# Tuning a minibinder against NrdH

The starting design is an 89-residue minibinder that rests its second and third helices against the glutaredoxin-like protein NrdH from Bacilli.

Target sequence: MEVIVYSKSGCPECVFTKKFLEEENILYKEKRVDQNKAYLDEVIELGFSSLPVVKIGDQIFSGYQPDKLQTLV

Starting binder sequence: GMRRRVRRIFDRMILRALRKYFDVKLIDGILTIRVGGKTLTITADELFDKFVDFFLDEIRENEGLLDDPEYREVLGDMLPSFVNYLLNQ

Structure prediction before any mutation:
């Protein structure tokens, strides 16, 4: 199951999300929207205006949501 | 080094940054931080250590910006978010 985290610098909830995944040994791909405009465009096309945006297969949500992240554990 | 520079920023901002969102008392190096019926009691030294350790990669990536007022504001905004994270653990 593919896990993607859209993130940027200065985003505490992005850090909380990545730390959760790393502590649970869950592989994820990080897409830094502040380093690549195409990733920012992806977030906008997915319908989100805040970070992080987390994609788990077909499920997509924004913000640090440990209850949703727990489903990968 | 970097940690000492971050400590100076932290010491100057901590009460102002936290009091935007929390009821905060600092007595003899001990912070009592309250919001919505939740309380965090922690020394300022411990909070600093936890903050730096938790955000270490972020701070290292941006070490060249520690004297930039805009980045100092970003760091200041991260502290209330981190306290809220600790309150909900």
């Amino acid at each position: 199951m593919e896990v993607i985290v859209y993130s940027k610098s200065g985003c505490p909830e992005c850090v909380f999300t990545k730390k959760f995944l790393e502590e649970e040994n869950i592989l994820y791909k990080e897409k830094r929207v502040d380093q690549n405009k195409a990733y920012l465009d992806e977030v906008i096309e997915l319908g989100f205006s805040s970070l992080p945006v987390v994609k788990i297969g077909d499920q997509i949500f924004s913000g640090y949501q440990p209850d949703k992240l727990q489903t990968l554990v | 080094g970097m940690r000492r520079r971050v400590r100076r920023i932290f010491d100057r901002m901590i009460l102002r940054a936290l009091r935007k969102y929390f009821d905060v008392k600092l007595i003899d190096g001990i912070l009592t931080i309250r919001v919505g019926g939740k309380t965090l009691t922690i020394t300022a030294d411990e909070l600093f250590d936890k903050f730096v350790d938790f955000f270490l990669d972020e701070i290292r990536e941006n070490e060249g910006l520690l004297d930039d007022p805009e980045y100092r504001e970003v760091l200041g905004d991260m502290l209330p978010s981190f306290v809220n994270y600790l309150l909900n653990q």

The binder's Phe54, Phe55, Met78, Ser81 and Tyr85 cover a largely hydrophobic target patch, formed by Pro12, Val15, Phe16 and Lys19 on a helix and Tyr64 in a loop. Beside it, binder Glu58 and Val74 meet the target loop carrying Ser9 and Gly10, while binder Glu61 forms a salt bridge with target Arg32. All structures and binding changes here are computed rather than measured.

## 1. E58H

Binder Glu58, on helix 2, lies against target Ser9 and hydrogen-bonds to the Gly10 backbone. If we introduce E58H, what we see is far looser predicted binding. No reliable pose emerges, possibly because histidine cannot reproduce the carboxylate's grip on the loop. The starting design remains the running best.

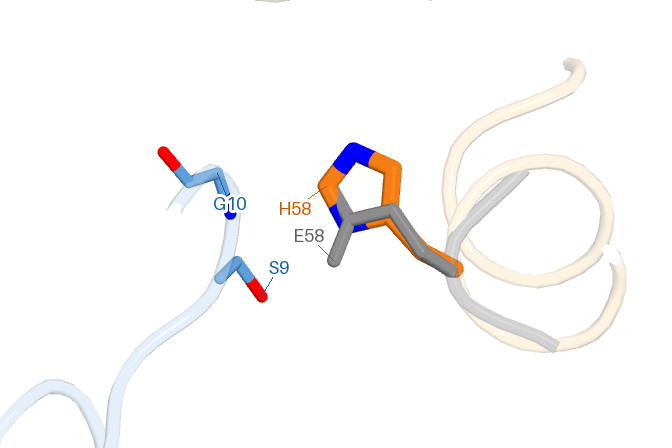
E58H overlaid on the earlier pose near target Ser9 and Gly10, with the old side chain gray, the new one orange and target residues blue. Here and below, any dashes link polar atoms that lie close in one sampled model; the text follows the consensus of the predictions, so the two can differ.

## 2. S81A

Binder Ser81, on helix 3, touches target Pro12 and Phe16. For S81A, predicted binding is higher. Alanine keeps only the Pro12 contact, so the benefit probably comes from removing a hydroxyl that is costly to bury against nonpolar rings. S81A is carried forward.

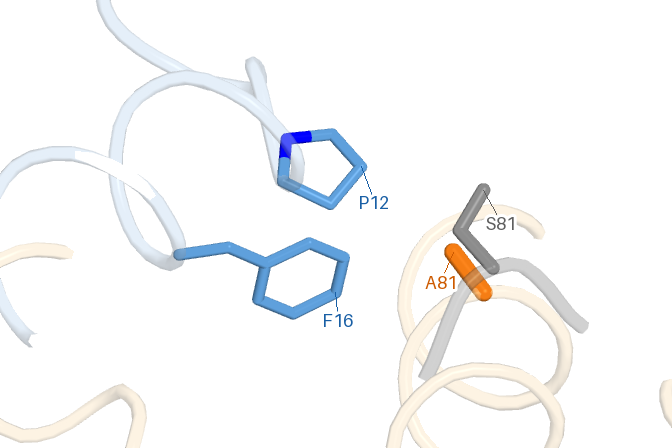
S81A beside target Pro12 and Phe16.

## 3. L65K

Leu65, on binder helix 2, has no lasting contact with the target. With L65K, the binder is predicted to bind more avidly. Lysine makes no lasting contact either. Elsewhere, binder Glu58 gains a hydrogen bond to target Ser9 and binder Ala81 reaches target Phe16, while binder Glu61 loses a hydrogen bond to target Gln35. The effect looks indirect, and L65K is kept.

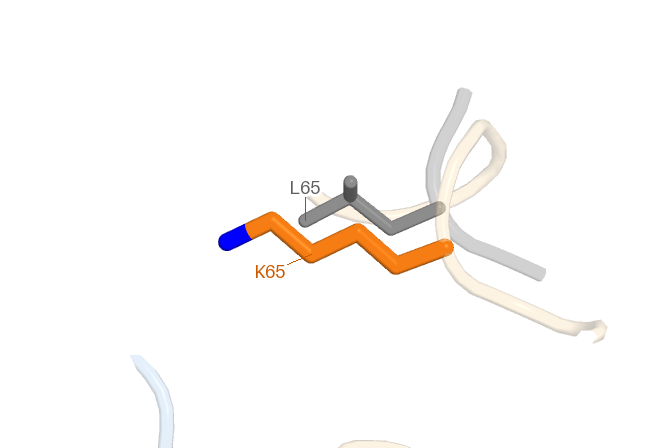
L65K, with no target residue near enough to draw.

## 4. V74K

Binder Val74, on helix 3, sits against target Gly10. In the V74K variant, the modelled bond with the target is far weaker than in the running best. Lysine gives up that contact, and binder Ala81 loses target Phe16. A long, charged side chain may keep helix 3 from settling against the loop. Val74 stays.

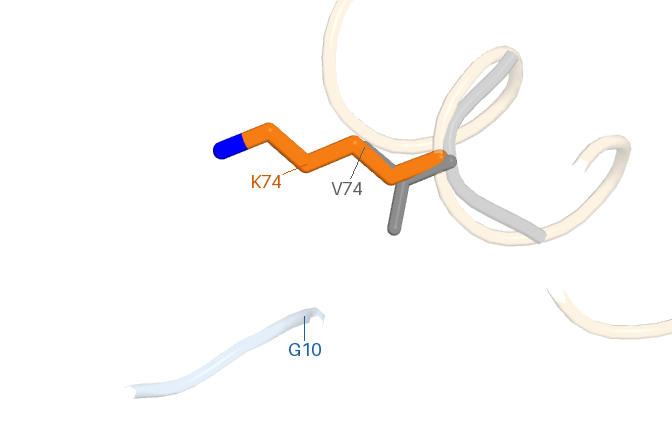
V74K beside target Gly10.

## 5. F54M

Binder Phe54, on helix 2, covers target Val15, Phe16 and Lys19. If we introduce F54M, the prediction is tighter binding. Methionine touches the same residues, so the contacts alone do not explain the gain, though a flexible hydrophobic chain may fit this surface better than a rigid ring. F54M joins the running best.

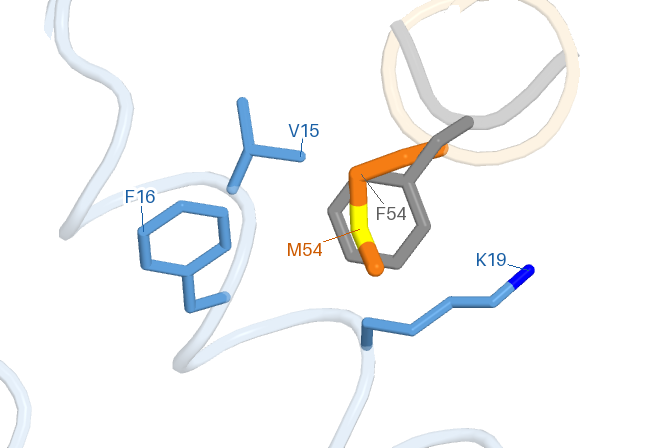
F54M with target Val15, Phe16 and Lys19.

## 6. F55K, E58L and Y85F

Binder Phe55 contacts target Pro12, Val15 and Phe16, binder Glu58 hydrogen-bonds to target Ser9 and Gly10, and binder Tyr85 leans on target Phe16 and Tyr64. For F55K, E58L and Y85F together, computed binding is far lower, with no dependable pose. Putting charge on the hydrophobic patch and stripping the loop of a polar partner are both plausible causes, but the effects cannot be separated. None is kept.

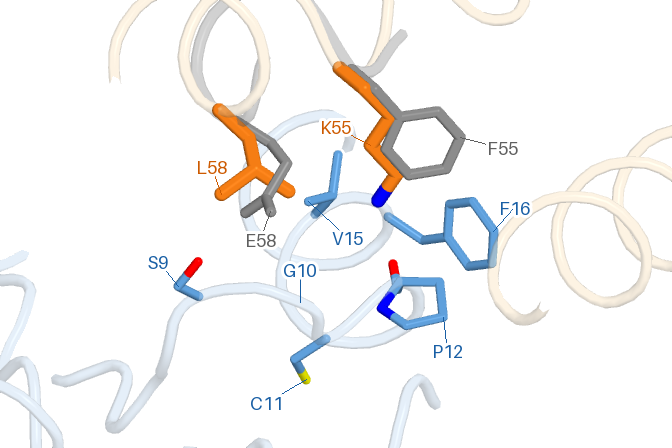
F55K and E58L overlaid on the earlier pose, near target Ser9, Gly10, Pro12, Val15 and Phe16.

## 7. M54V, N62Q and M78V

Binder Met54 spans target Val15, Phe16 and Lys19, binder Asn62 hydrogen-bonds to target Ser9, and binder Met78 touches target Gly10 and Pro12. With M54V, N62Q and M78V, the binder is expected to bind far less avidly. Its placement becomes uncertain. The valines may be too short to replace methionine, or glutamine may misplace the amide. All three are dropped.

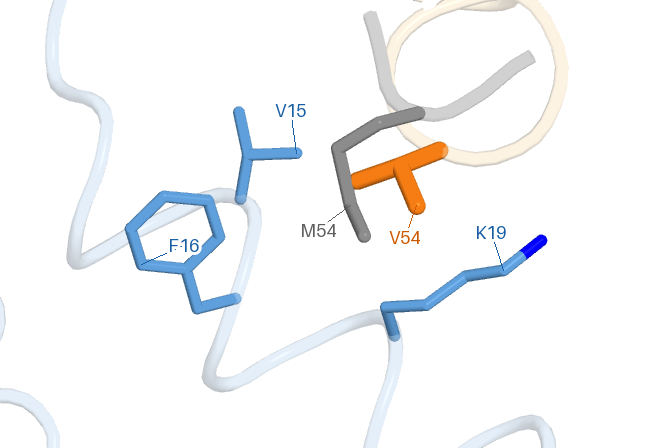
M54V with target Val15, Phe16 and Lys19.

## 8. G1S, R72Q and M78L

Binder Gly1, in a loop, and Arg72, on helix 3, have no regular target partners, whereas Met78 meets target Gly10 and Pro12. In the G1S, R72Q and M78L variant, the predicted bond with the target is stronger than in the running best. Leu78 retains only Pro12. As the sole interface substitution, helix-friendly leucine is a tempting explanation, but no mutant isolates it. All three are carried forward.

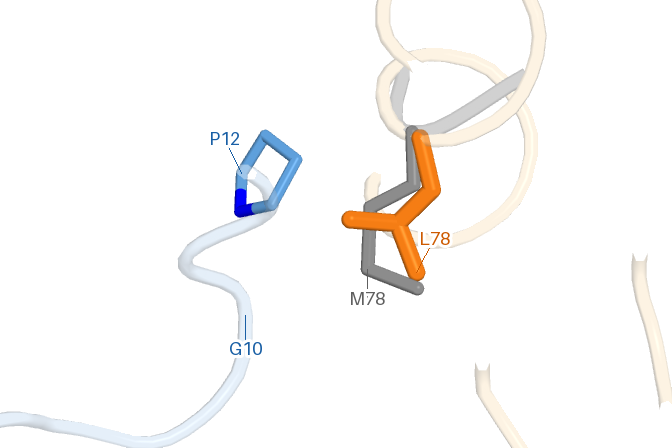
M78L beside target Gly10 and Pro12.

## 9. F55G, L78P and F82Y

Binder Phe55 covers target Pro12, Val15 and Phe16, binder Leu78 shares Pro12, and binder Phe82 grazes Phe16. If we introduce F55G, L78P and F82Y, we see far looser computed binding. The pose shifts: Gly55 only skims target Val15 and Phe16, Pro78 meets target Pro12, Glu13, Phe16 and Tyr64, and Tyr82 brushes Tyr64. Binder Glu58 loses its hydrogen bond to target Ser9, and binder Asp53 approaches the similarly charged target Glu23. Losing a large ring and putting proline in a helix probably outweigh any new contacts. None is kept.

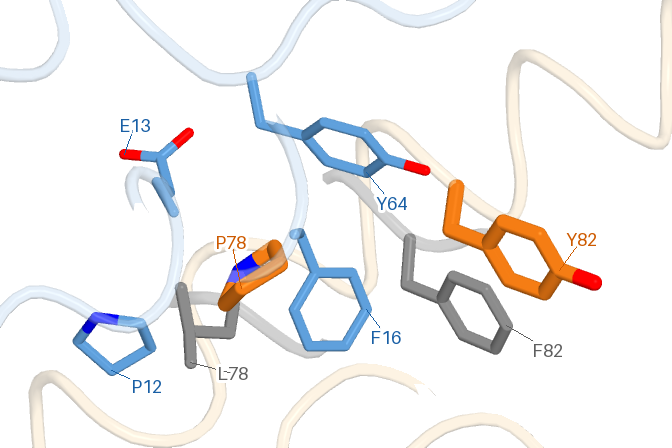
L78P and F82Y with the old binder overlaid on the new pose, near target Pro12, Glu13, Phe16 and Tyr64.

## 10. D53E, L78K and F82Y

Binder Asp53 and Phe82 lightly touch target Lys19 and Phe16 respectively, while binder Leu78 rests on target Pro12. For D53E, L78K and F82Y, predicted binding is far lower, and no convincing pose is found. Burying lysine against proline could be responsible, although F82Y also appears in the previous mutant and may contribute. The running best is unchanged.

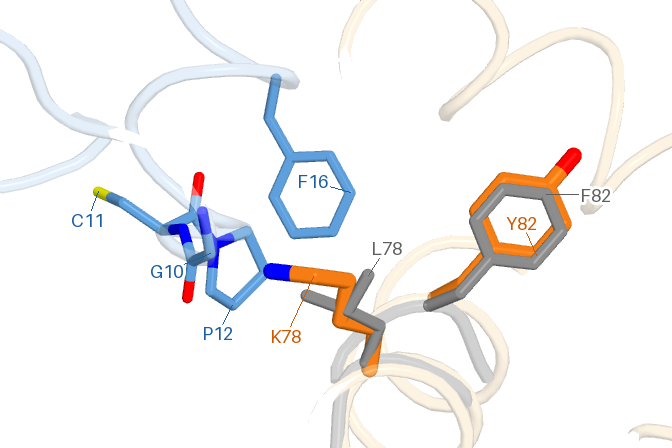
L78K and F82Y overlaid on the earlier pose, near target Gly10, Cys11, Pro12 and Phe16.

## 11. E58K

Binder Glu58 now hydrogen-bonds to both target Ser9 and the Gly10 backbone. With E58K, the binder is predicted to bind far less avidly and cannot be placed reliably. Lysine reverses the charge and cannot accept hydrogen bonds with its side chain. Taken with E58H, this suggests the loop prefers a well-positioned carboxylate. Glu58 stays.

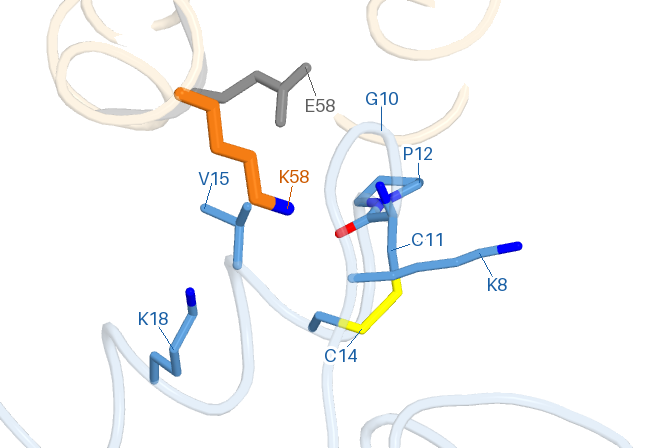
E58K overlaid on the earlier pose, near target residues including Lys8, Gly10, Cys11 and Lys18.

## 12. V74Q, L78H and A81Y

On binder helix 3, Val74 now just brushes target Gly10, while Leu78 and Ala81 contact target Pro12. In the V74Q, L78H and A81Y variant, the modelled bond is weaker than in the running best. Gln74 still brushes Gly10, His78 meets Gly10 and Pro12, and Tyr81 reaches target Pro12, Glu13 and Phe16. However, binder Glu58 loses its hydrogen bonds to the loop, so the added bulk may pry helix 2 out of position. These substitutions are dropped.

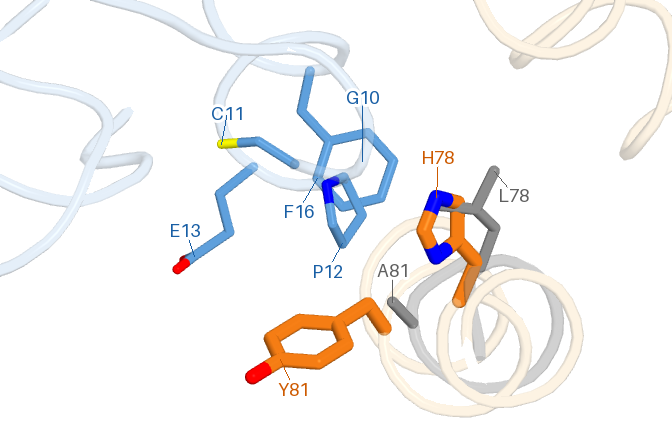
A81Y and L78H with target Gly10, Pro12, Glu13 and Phe16.

## 13. A81G

Binder Ala81 nestles against target Pro12. If we introduce A81G, the expected result is looser binding. Glycine loses Pro12 and only grazes target Phe16, although binder Leu78 and Phe82 pick up contact with target Gly10 and Phe16 respectively. The missing methyl probably matters both for filling space and for stabilizing the helix. Ala81 stays.

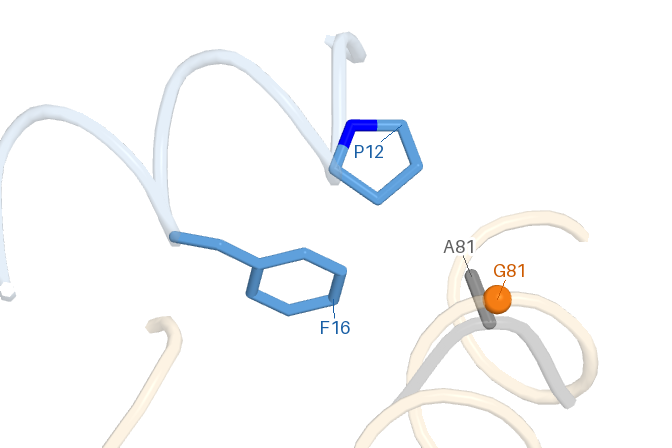
A81G beside target Pro12 and Phe16.

## 14. F82G

Binder Phe82, on helix 3, makes only marginal contact with target Phe16. For F82G, computed binding is far lower. Glycine keeps a faint contact there, but binder Met54 loses target Val15 and Lys19. The ring therefore seems to support the binder's own structure, holding other interface residues in place. Phe82 is retained.

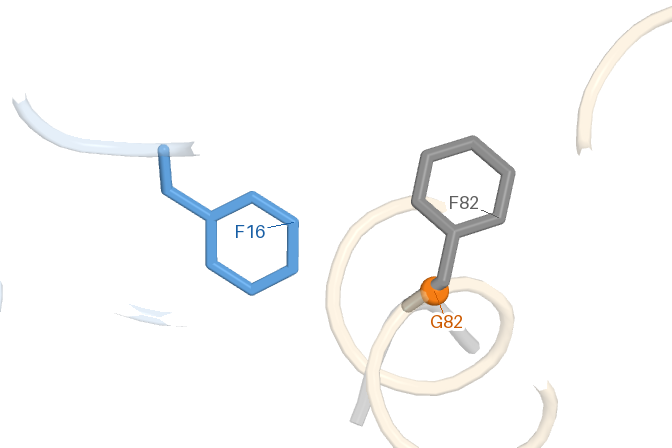
F82G beside target Phe16.

## 15. A81F

Binder Ala81 again starts out against target Pro12. With A81F, the binder is expected to bind far less avidly. There is no trustworthy pose, and crowding is the likely reason. Tyrosine here does less harm in mutant 12, but its neighbours change too, and that mutant also falls short of the running best. Alanine remains.

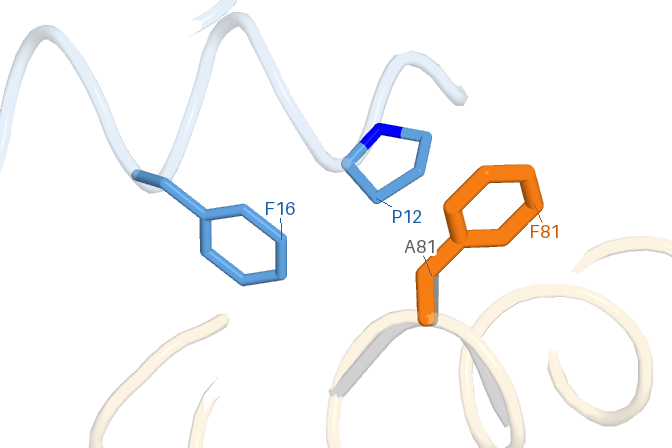
A81F overlaid on the earlier pose, near target Pro12 and Phe16.

## 16. N62T

Binder Asn62, on helix 2, hydrogen-bonds to target Ser9. In the N62T variant, the predicted bond with the target is far weaker than in the running best. Threonine makes no persistent contact, and binder Glu58 also loses its hydrogen bond to Ser9. Asn62 and Glu58 may form a network that the shorter, branched side chain cannot sustain. Asn62 stays.

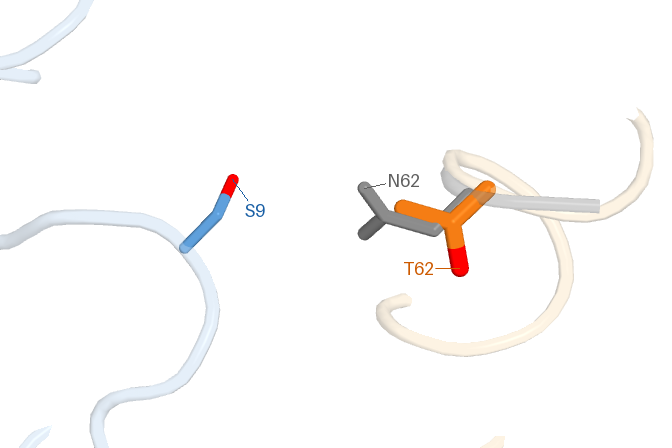
N62T beside target Ser9.

## The best design and what NrdH wants

The overall best is mutant 8, which carries G1S, F54M, L65K, R72Q, M78L and S81A. It is predicted to bind far better than the start, with a confidently modelled interface.

Final binder sequence: SMRRRVRRIFDRMILRALRKYFDVKLIDGILTIRVGGKTLTITADELFDKFVDMFLDEIRENEGKLDDPEYQEVLGDLLPAFVNYLLNQ

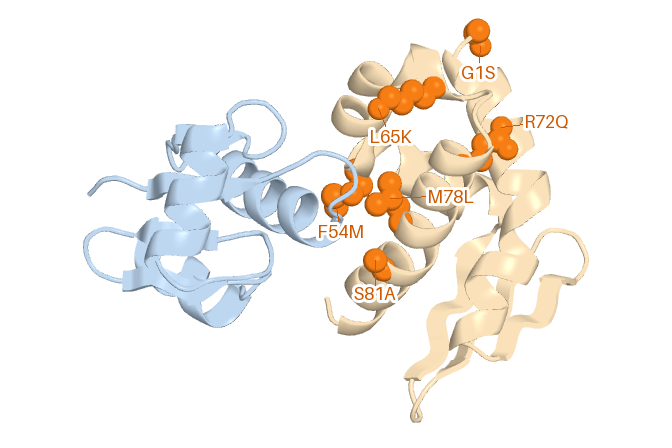
The whole final complex, with the target pale blue, the binder pale orange and side chains that differ from the start as orange spheres.

The predictions favor a closely fitted hydrophobic face over target Pro12, Val15 and Phe16. On the binder, that means flexible methionine at 54, phenylalanine at 55, a nonpolar residue such as leucine at 78, and alanine at 81, with Tyr85 extending to target Tyr64. Positions 55, 78 and 85 change only in combinations, so their individual preferences are less certain.

At the target's Ser9 and Gly10 loop, the predictions favor hydrogen bonds from binder Glu58 and Asn62, with binder Glu61 pairing with target Arg32 nearby. They also favor binder Lys65 and Phe82, despite little or no direct contact. They argue against replacing Glu58 or Asn62, putting lysine at 74 or on the hydrophobic face, using glycine or proline in the contacting helices, and crowding position 81 with an aromatic ring.